# A minibinder against a NIPSNAP domain protein

Target, from a NIPSNAP domain-containing protein of Actinomycetota: MATVQLRRYELVPDELDAFVAWFPRIVPVREKYGFRVLFAYLDREQNQFVWAVAHDGDFEAALEVYNASPERAAVFADQPKRVAEMHLSYVEPLVG

Starting binder, 63 residues with three helices: SEEEKEIEEMLQNFLKNQATLTNEFLKEKSGGKPLSGEERAKLAREFVRANKEIFELIQKYYP

Predicted complex (target, then binder):
């Protein structure tokens, strides 16, 4: 059974376009480390970004390996902070 | 705030150097020996746990 983590970010003012341009670089790294990106939506009115990732095995163990990965480090190495606040939770899928 | 700016600078410096720091940690723990994928994954998790406070801050501000 897959574990699903919902990720909701409030973005730093005026960083929305830069964040959107950068974000696709993280998707293949997540996938390499066993995560599926279920959706990723930009809410321009609220300056928010909402996405979810799933993992079929031990989510926290996979997350630790991903966090230490050189690929992830490379994606973030030249990036300023663009997320002002992050809200993460484990969620249950109801539809789909 | 001044504290938030200092934290951001620390996180950016860590992120810039993370690959090097991880490689140094792995070399130290392995004695320089080649690692299997499983052994590397185990040591990578140890690296995260050894830097737990920094990684918790990274998870707040960097996707």
């Amino acid at each position: 059974m897959a574990t699903v983590q919902l990720r909701r970010y409030e973005l730093v003012p005026d960083e929305l376009d830069a964040f959107v341009a950068w974000f696709p670089r993280i998707v293949p790294v997540r996938e390499k480390y066993g995560f599926r990106v279920l959706f990723a939506y930009l809410d321009r009115e609220q300056n928010q970004f909402v996405w979810a990732v799933a993992h079929d095995g031990d989510f926290e163990a996979a997350l630790e390996v991903y966090n230490a990965s050189p690929e992830r480090a490379a994606v973030f190495a030249d990036q300023p902070k663009r997320v002002a606040e992050m809200h993460l939770s484990y969620v249950e899928p109801l539809v789909g | 705030s001044e504290e938030e700016k200092e934290i951001e600078e620390m996180l950016q410096n860590f992120l810039k150097n993370q690959a090097t720091l991880t490689n140094e940690f792995l070399k130290e723990k392995s004695g320089g020996k080649p690692l299997s994928g499983e052994e590397r994954a185990k040591l990578a998790r140890e690296f995260v746990r050894a830097n737990k406070e920094i990684f918790e801050l990274i998870q707040k501000y960097y996707p």

The target's site runs along a helical stretch from Ala61 to Ala77, where small nonpolar side chains lie among Glu64, Asn67, Arg72 and Phe76. It continues into a loop carrying Gln79, Pro80 and Lys81, and onto strands bearing Tyr9 and Met86.

Every structure and outcome here is computed, and no binding was measured. Each step swaps binder residues in the parent sequence, the best design so far, and is judged against it. Only helpful steps are carried forward.

## Around the target's Phe76 and Ala77

Step 1. Binder Lys16, on helix 1, grazes target Ala77. What does K16W do?

Prediction: The swap is harmful. The binder can no longer be placed reliably, perhaps because tryptophan is too bulky for this edge of the interface.

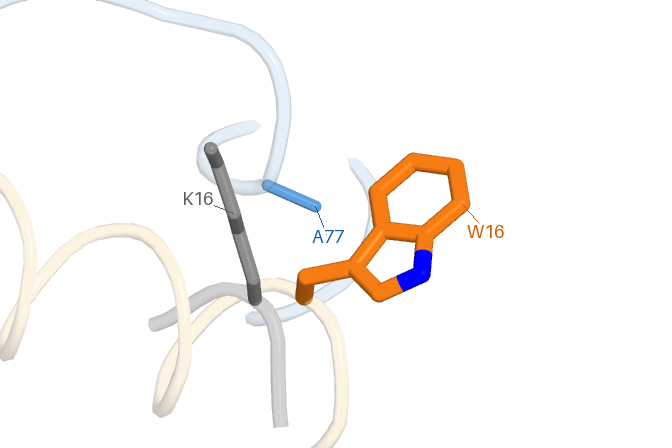
K16W beside target Ala77, with the old side chain gray, the new one orange and target residues blue. Dashes in these pictures mark polar contacts in a single prediction; the description keeps to bonds found in a majority of the models.

Step 2. Binder Lys16 grazes target Ala77, and Ala44 on helix 2 brushes target Ala68. How does K16V fare with A44W?

Prediction: The pair is harmful, leaving the binding position uncertain. A large indole may not fit where a methyl group sat, but neither swap is tested alone.

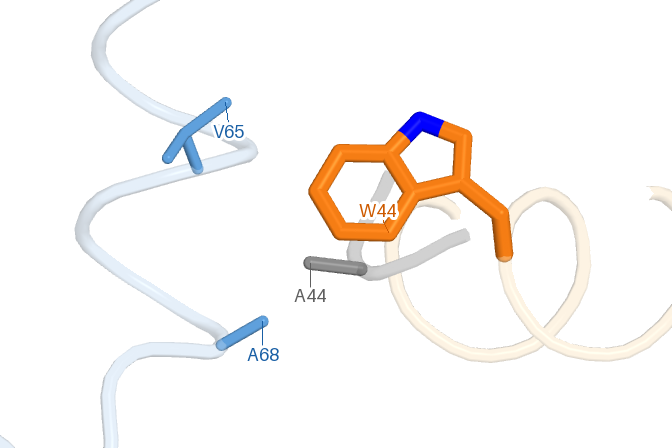
A44W near target Val65 and Ala68, with the variant laid onto the parent's pose.

Step 3. Binder Tyr62, in the tail, rests against target Phe76 and Lys81. What if Y62A accompanies K16V?

Prediction: This combination is harmful, and no dependable arrangement emerges. Losing the aromatic packing is a plausible cause, though K16V may share the blame.

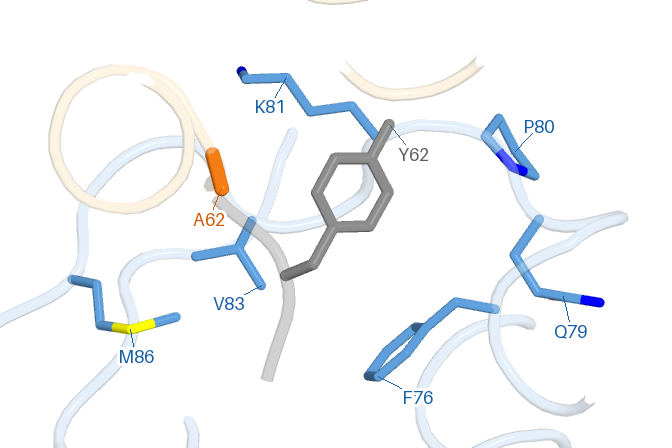
Y62A superimposed on the parent's pose, near target Phe76, Pro80 and Lys81.

## Polar partners: the target's Glu64, Asn67 and Lys81

Step 4. Binder Arg49, on helix 2, forms a salt bridge with target Glu64. What follows from R49K?

Prediction: The swap is harmless, with about the same standing as the parent sequence. Lysine keeps the positive charge, but the placement is too uncertain to show whether the bridge survives.

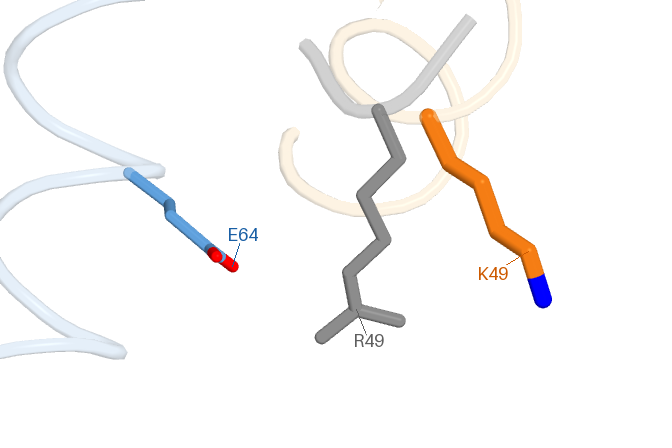
R49K beside target Glu64.

Step 5. Binder Phe55, on helix 3, lies against target Asn67. What is the effect of F55H?

Prediction: It comes out neutral. Histidine retains a flat ring, but the modelled complex is unreliable, so contacts cannot explain the result.

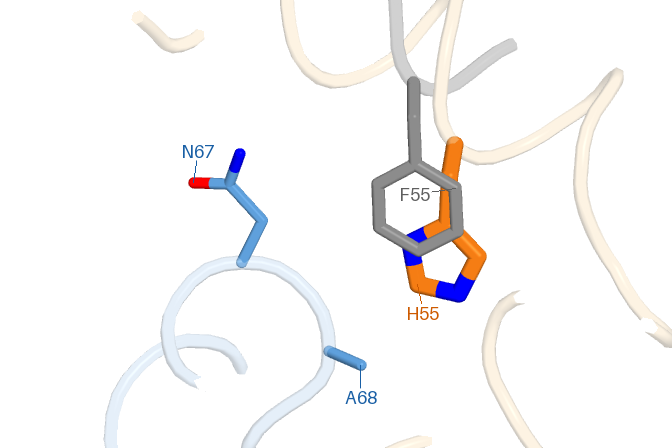
F55H beside target Asn67 and Ala68.

Step 6. Binder Gln12, on helix 1, skims target Gln79, Pro80 and Lys81. How does Q12E compare?

Prediction: The swap is harmless but brings no gain. Glutamate only skims target Pro80 and Lys81, which may be why its charge matters little. Elsewhere, hydrogen bonds appear from binder Gln18 to target Arg72 and from the binder's Pro63 backbone to target Arg30.

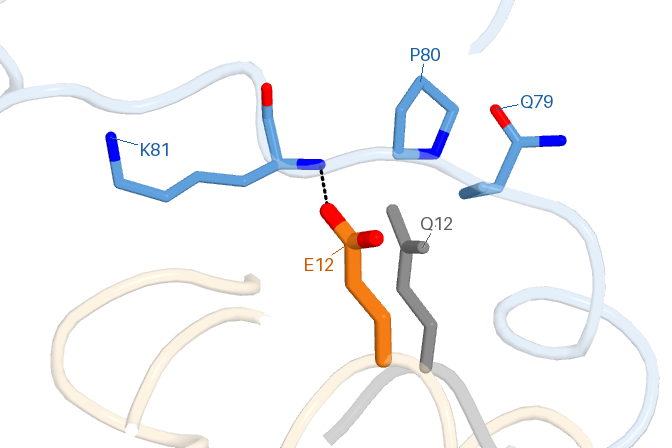
Q12E beside target Gln79, Pro80 and Lys81.

## Helix 1 and the tail against the target's Ala73 and Phe76

Step 7. Binder Leu15, on helix 1, leans on target Phe76. What happens with L15E?

Prediction: Glutamate is harmful here, and the binder finds no clear position. A carboxylate probably pays to shed water against a nonpolar ring that offers little in return.

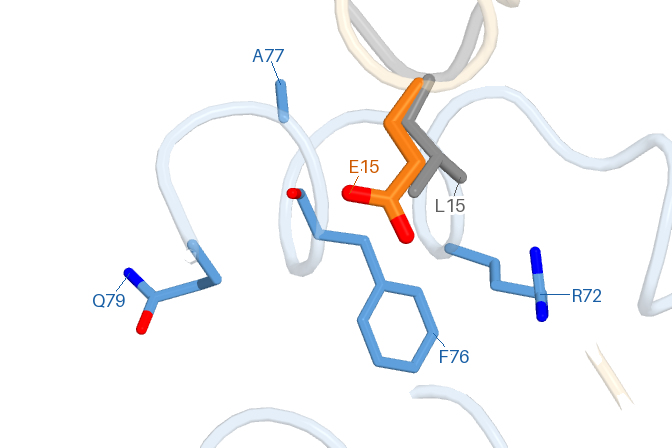
L15E overlaid on the parent's pose, near target Arg72, Phe76 and Ala77.

Step 8. The binder's terminal Pro63 nestles among target Tyr9, Phe19, Trp22 and Phe76. What does P63F bring?

Prediction: The change is harmful, with no trustworthy placement. This aromatic cluster may suit compact, rigid proline better than a larger ring.

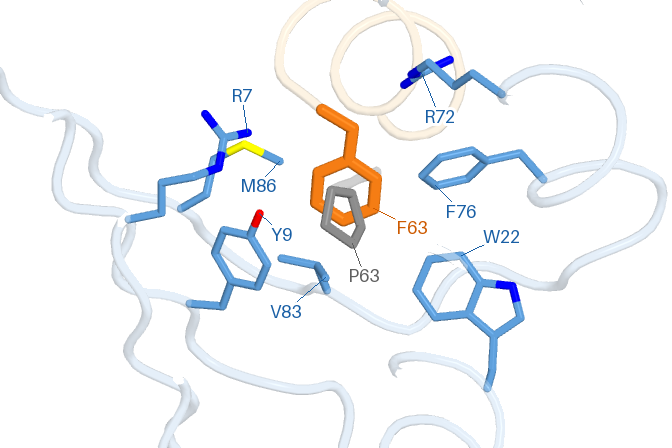
P63F among target residues including Tyr9, Trp22 and Phe76.

Step 9. Binder Gln18, on helix 1, hydrogen bonds to the backbone of target Asn67 and touches target Ala73. How does Q18L fare?

Prediction: The swap is strongly helpful and enters the parent sequence. Leucine sits against target Ala68 and Ala73, whose methyl groups likely prefer hydrocarbon to an amide. Binder Gln12 also gains contact with target Ala77 and hydrogen bonds to the target backbone at Phe76 and Asp78. Binder Glu8 and Phe55 lose their packing against target Lys81 and Asn67, respectively.

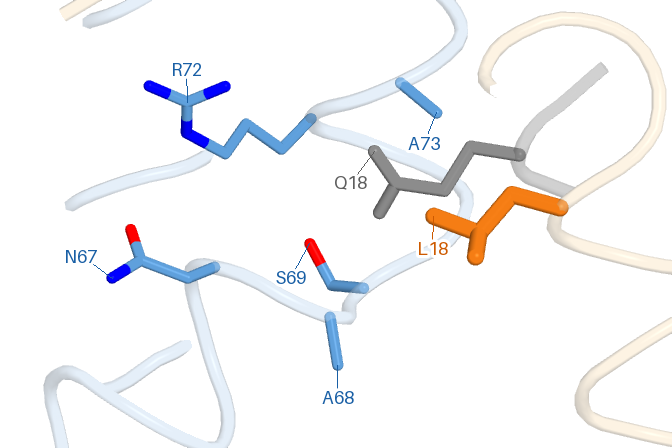
Q18L near target Asn67, Ala68 and Ala73.

## Along the target's helical stretch

Step 10. Binder Ile58, on helix 3, just reaches target Arg72. What does I58V do?

Prediction: The trim is harmful. Valine still reaches that arginine, but binder Gln12 loses its hydrogen bonds to the target backbone while other contacts form. The missing carbon may alter how the binder's helices settle together.

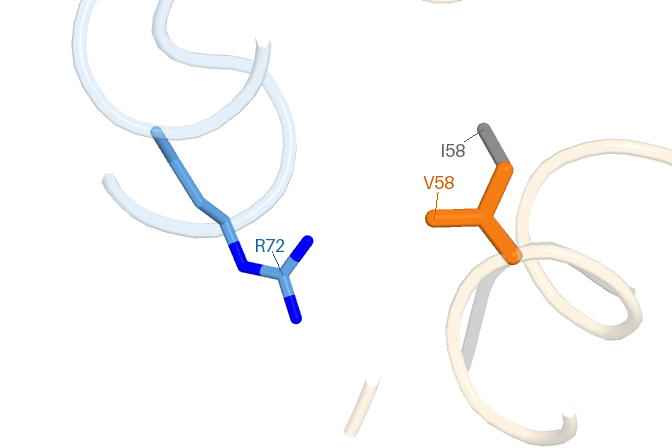
I58V beside target Arg72.

Step 11. Binder Ala41, on helix 2, now only brushes target Val65. What comes of A41F?

Prediction: The swap is harmless, changing little, and is not kept. The ring lies against target Ala61 and Val65, so added contact need not improve a design.

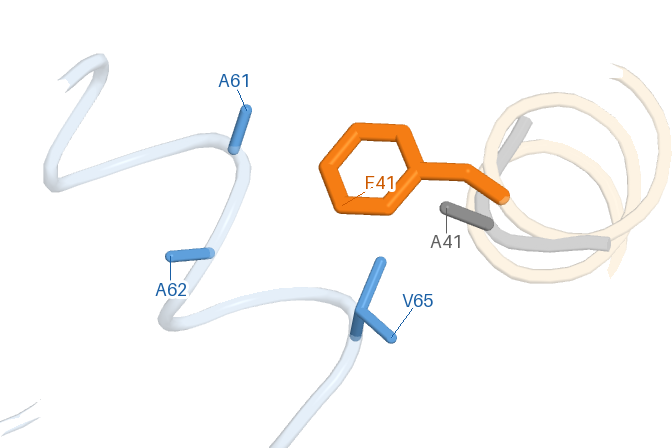
A41F beside target Ala61, Ala62 and Val65.

Step 12. On helix 1, binder Glu8 hydrogen bonds to the backbone of target Lys81, and binder Leu18 covers target Ala68 and Ala73. What about E8D with L18V?

Prediction: Together they are severely harmful, and the binding position becomes uncertain. Both side chains are shorter and may fail to reach their partners, though their effects cannot be separated.

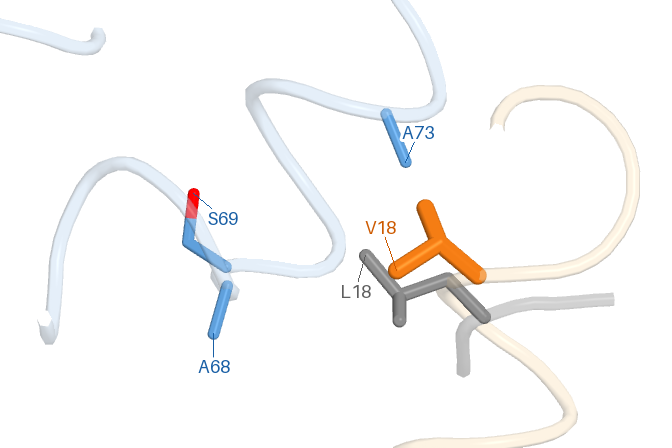
L18V laid onto the parent's pose, beside target Ala68, Ser69 and Ala73.

Step 13. Binder Ala44 brushes target Ala68, while binder Tyr62 meets target Phe76 and bonds through its backbone to target Arg72. How do A44T and Y62F fare?

Prediction: The pair is helpful, and both swaps are kept. Threonine lightly touches target Val65 and Ala68. Phenylalanine preserves the tyrosine's contacts, suggesting that the hydroxyl is dispensable. Binder Leu15 and Lys16 take over from Gln12 against target Ala77. Neither swap can be credited alone.

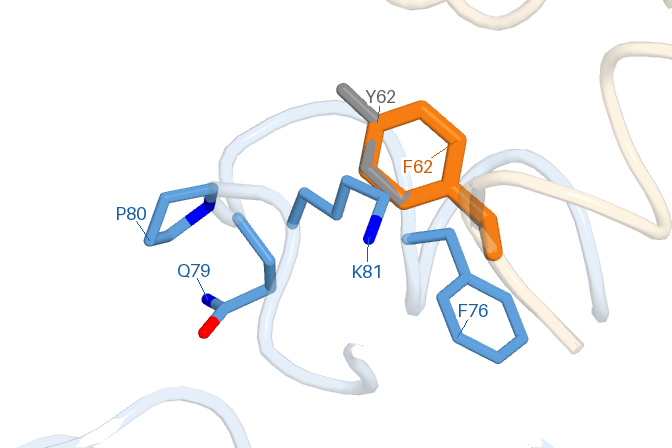
Y62F near target Phe76, Gln79, Pro80 and Lys81.

## Around the target's Asn67 and Ala68

Step 14. Binder Phe55 now rests on target Ala68. What is the effect of F55L?

Prediction: The swap is very harmful. Leucine still meets that alanine, but binder Arg45 loses its packing against target Ala61 and Glu64. The broad ring may help hold the helices in position.

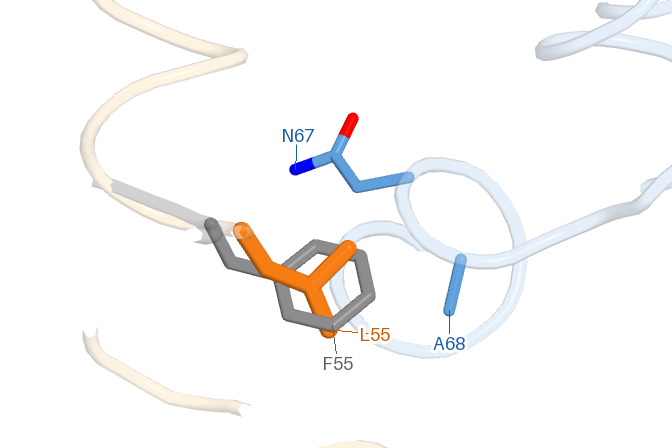
F55L beside target Asn67 and Ala68.

Step 15. Binder Arg45, on helix 2, lies across target Ala61, Glu64 and Val65. What if R45E and F55L are made together?

Prediction: The result is harmful. Binder Leu55 keeps its contact with target Ala68, but Glu45 finds no steady partner, possibly repelled by target Glu64. Since F55L alone does more damage, the loss cannot be pinned on R45E.

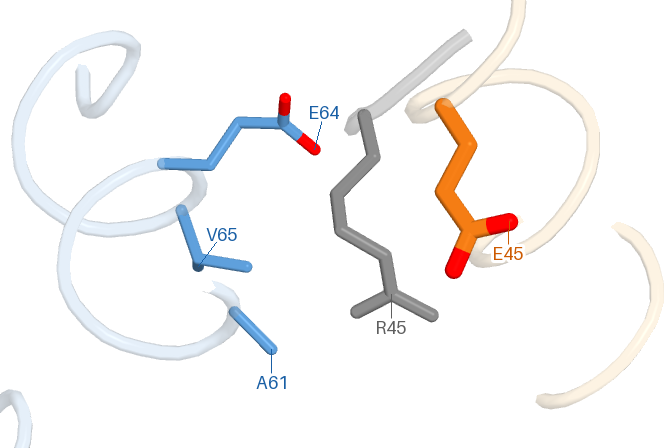
R45E beside target Ala61, Glu64 and Val65.

Step 16. Binder Gln12 now hydrogen bonds to the backbone of target Gln79, and Gln59 on helix 3 touches target Asn67. What do Q12L and Q59E do?

Prediction: They are strongly harmful as a pair. Glutamate hydrogen bonds to target Asn67, but leucine merely grazes target Gln79, and binder Glu8, Leu15 and Lys16 all lose contacts. Helix 1 may have loosened, although either swap could be responsible.

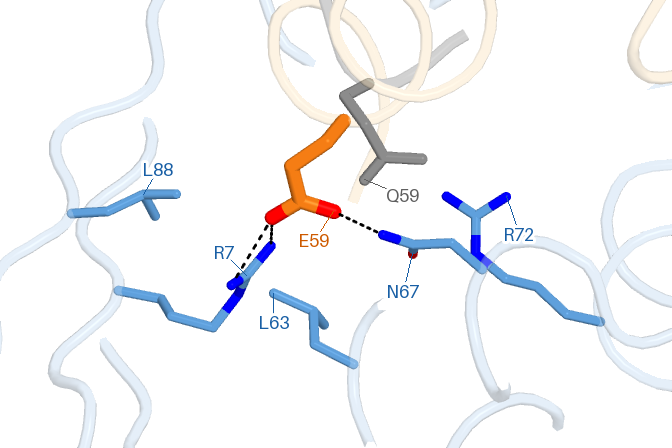
Q59E among target residues including Arg7, Asn67 and Arg72.

Step 17. Binder Thr22, on helix 1, lightly touches target Ala68. What follows from T22V?

Prediction: Valine is helpful and is kept. Its own contact stays slight, while binder Val48 meets target Glu64 and binder Gln59 hydrogen bonds to target Asn67. Replacing a hydroxyl with a methyl may suit this nonpolar patch, though the contacts do not settle the reason.

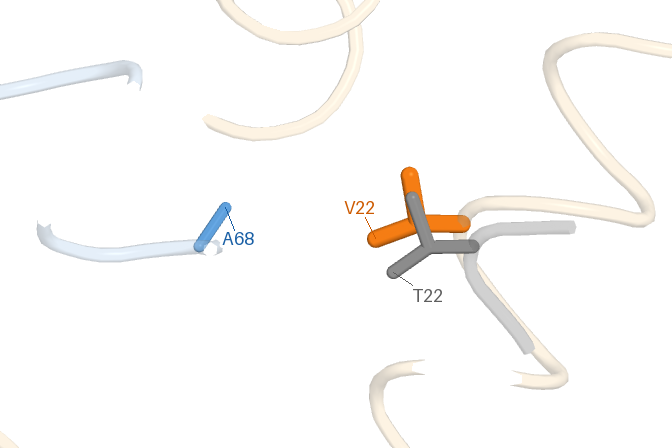
T22V beside target Ala68.

## The whole interface

The best design carries Q18L, T22V, A44T and Y62F: SEEEKEIEEMLQNFLKNLATLVNEFLKEKSGGKPLSGEERAKLTREFVRANKEIFELIQKYFP

It is predicted to be far better than the start, with a confidently modelled interface.

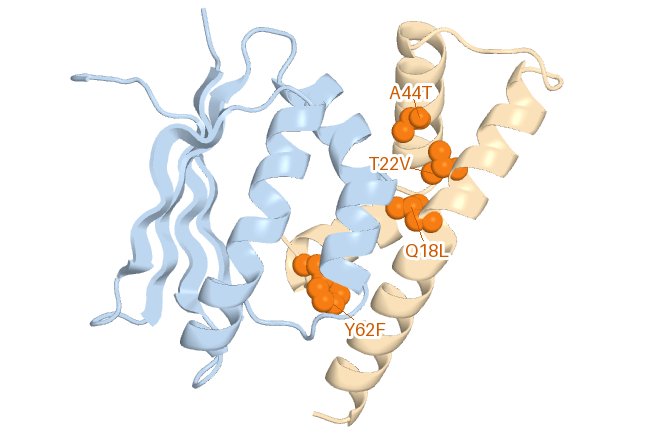
The final complex, with the target pale blue, the binder pale orange and the changed side chains as orange spheres.

The predictions favor nonpolar side chains over the target's Ala68, Ala73, Phe76 and Ala77. In the binder, that means leucine at 15 and especially 18, valine at 22, and phenylalanine at 55 and 62. The binder's Pro63, which ends up against target Tyr9, Val83 and Met86, and its Ile58 both fare better than the replacements tried.

Polar contacts surround this core in the model. Binder Glu8 and Gln12 bond to the target's loop backbone, binder Gln59 bonds to target Asn67, and binder Arg45 and Arg49 engage target Glu64, though their individual worth is not established. The predictions disfavor a negative charge at binder position 15, bulky rings at 16 or 63, and smaller aliphatic side chains at 55 or 58.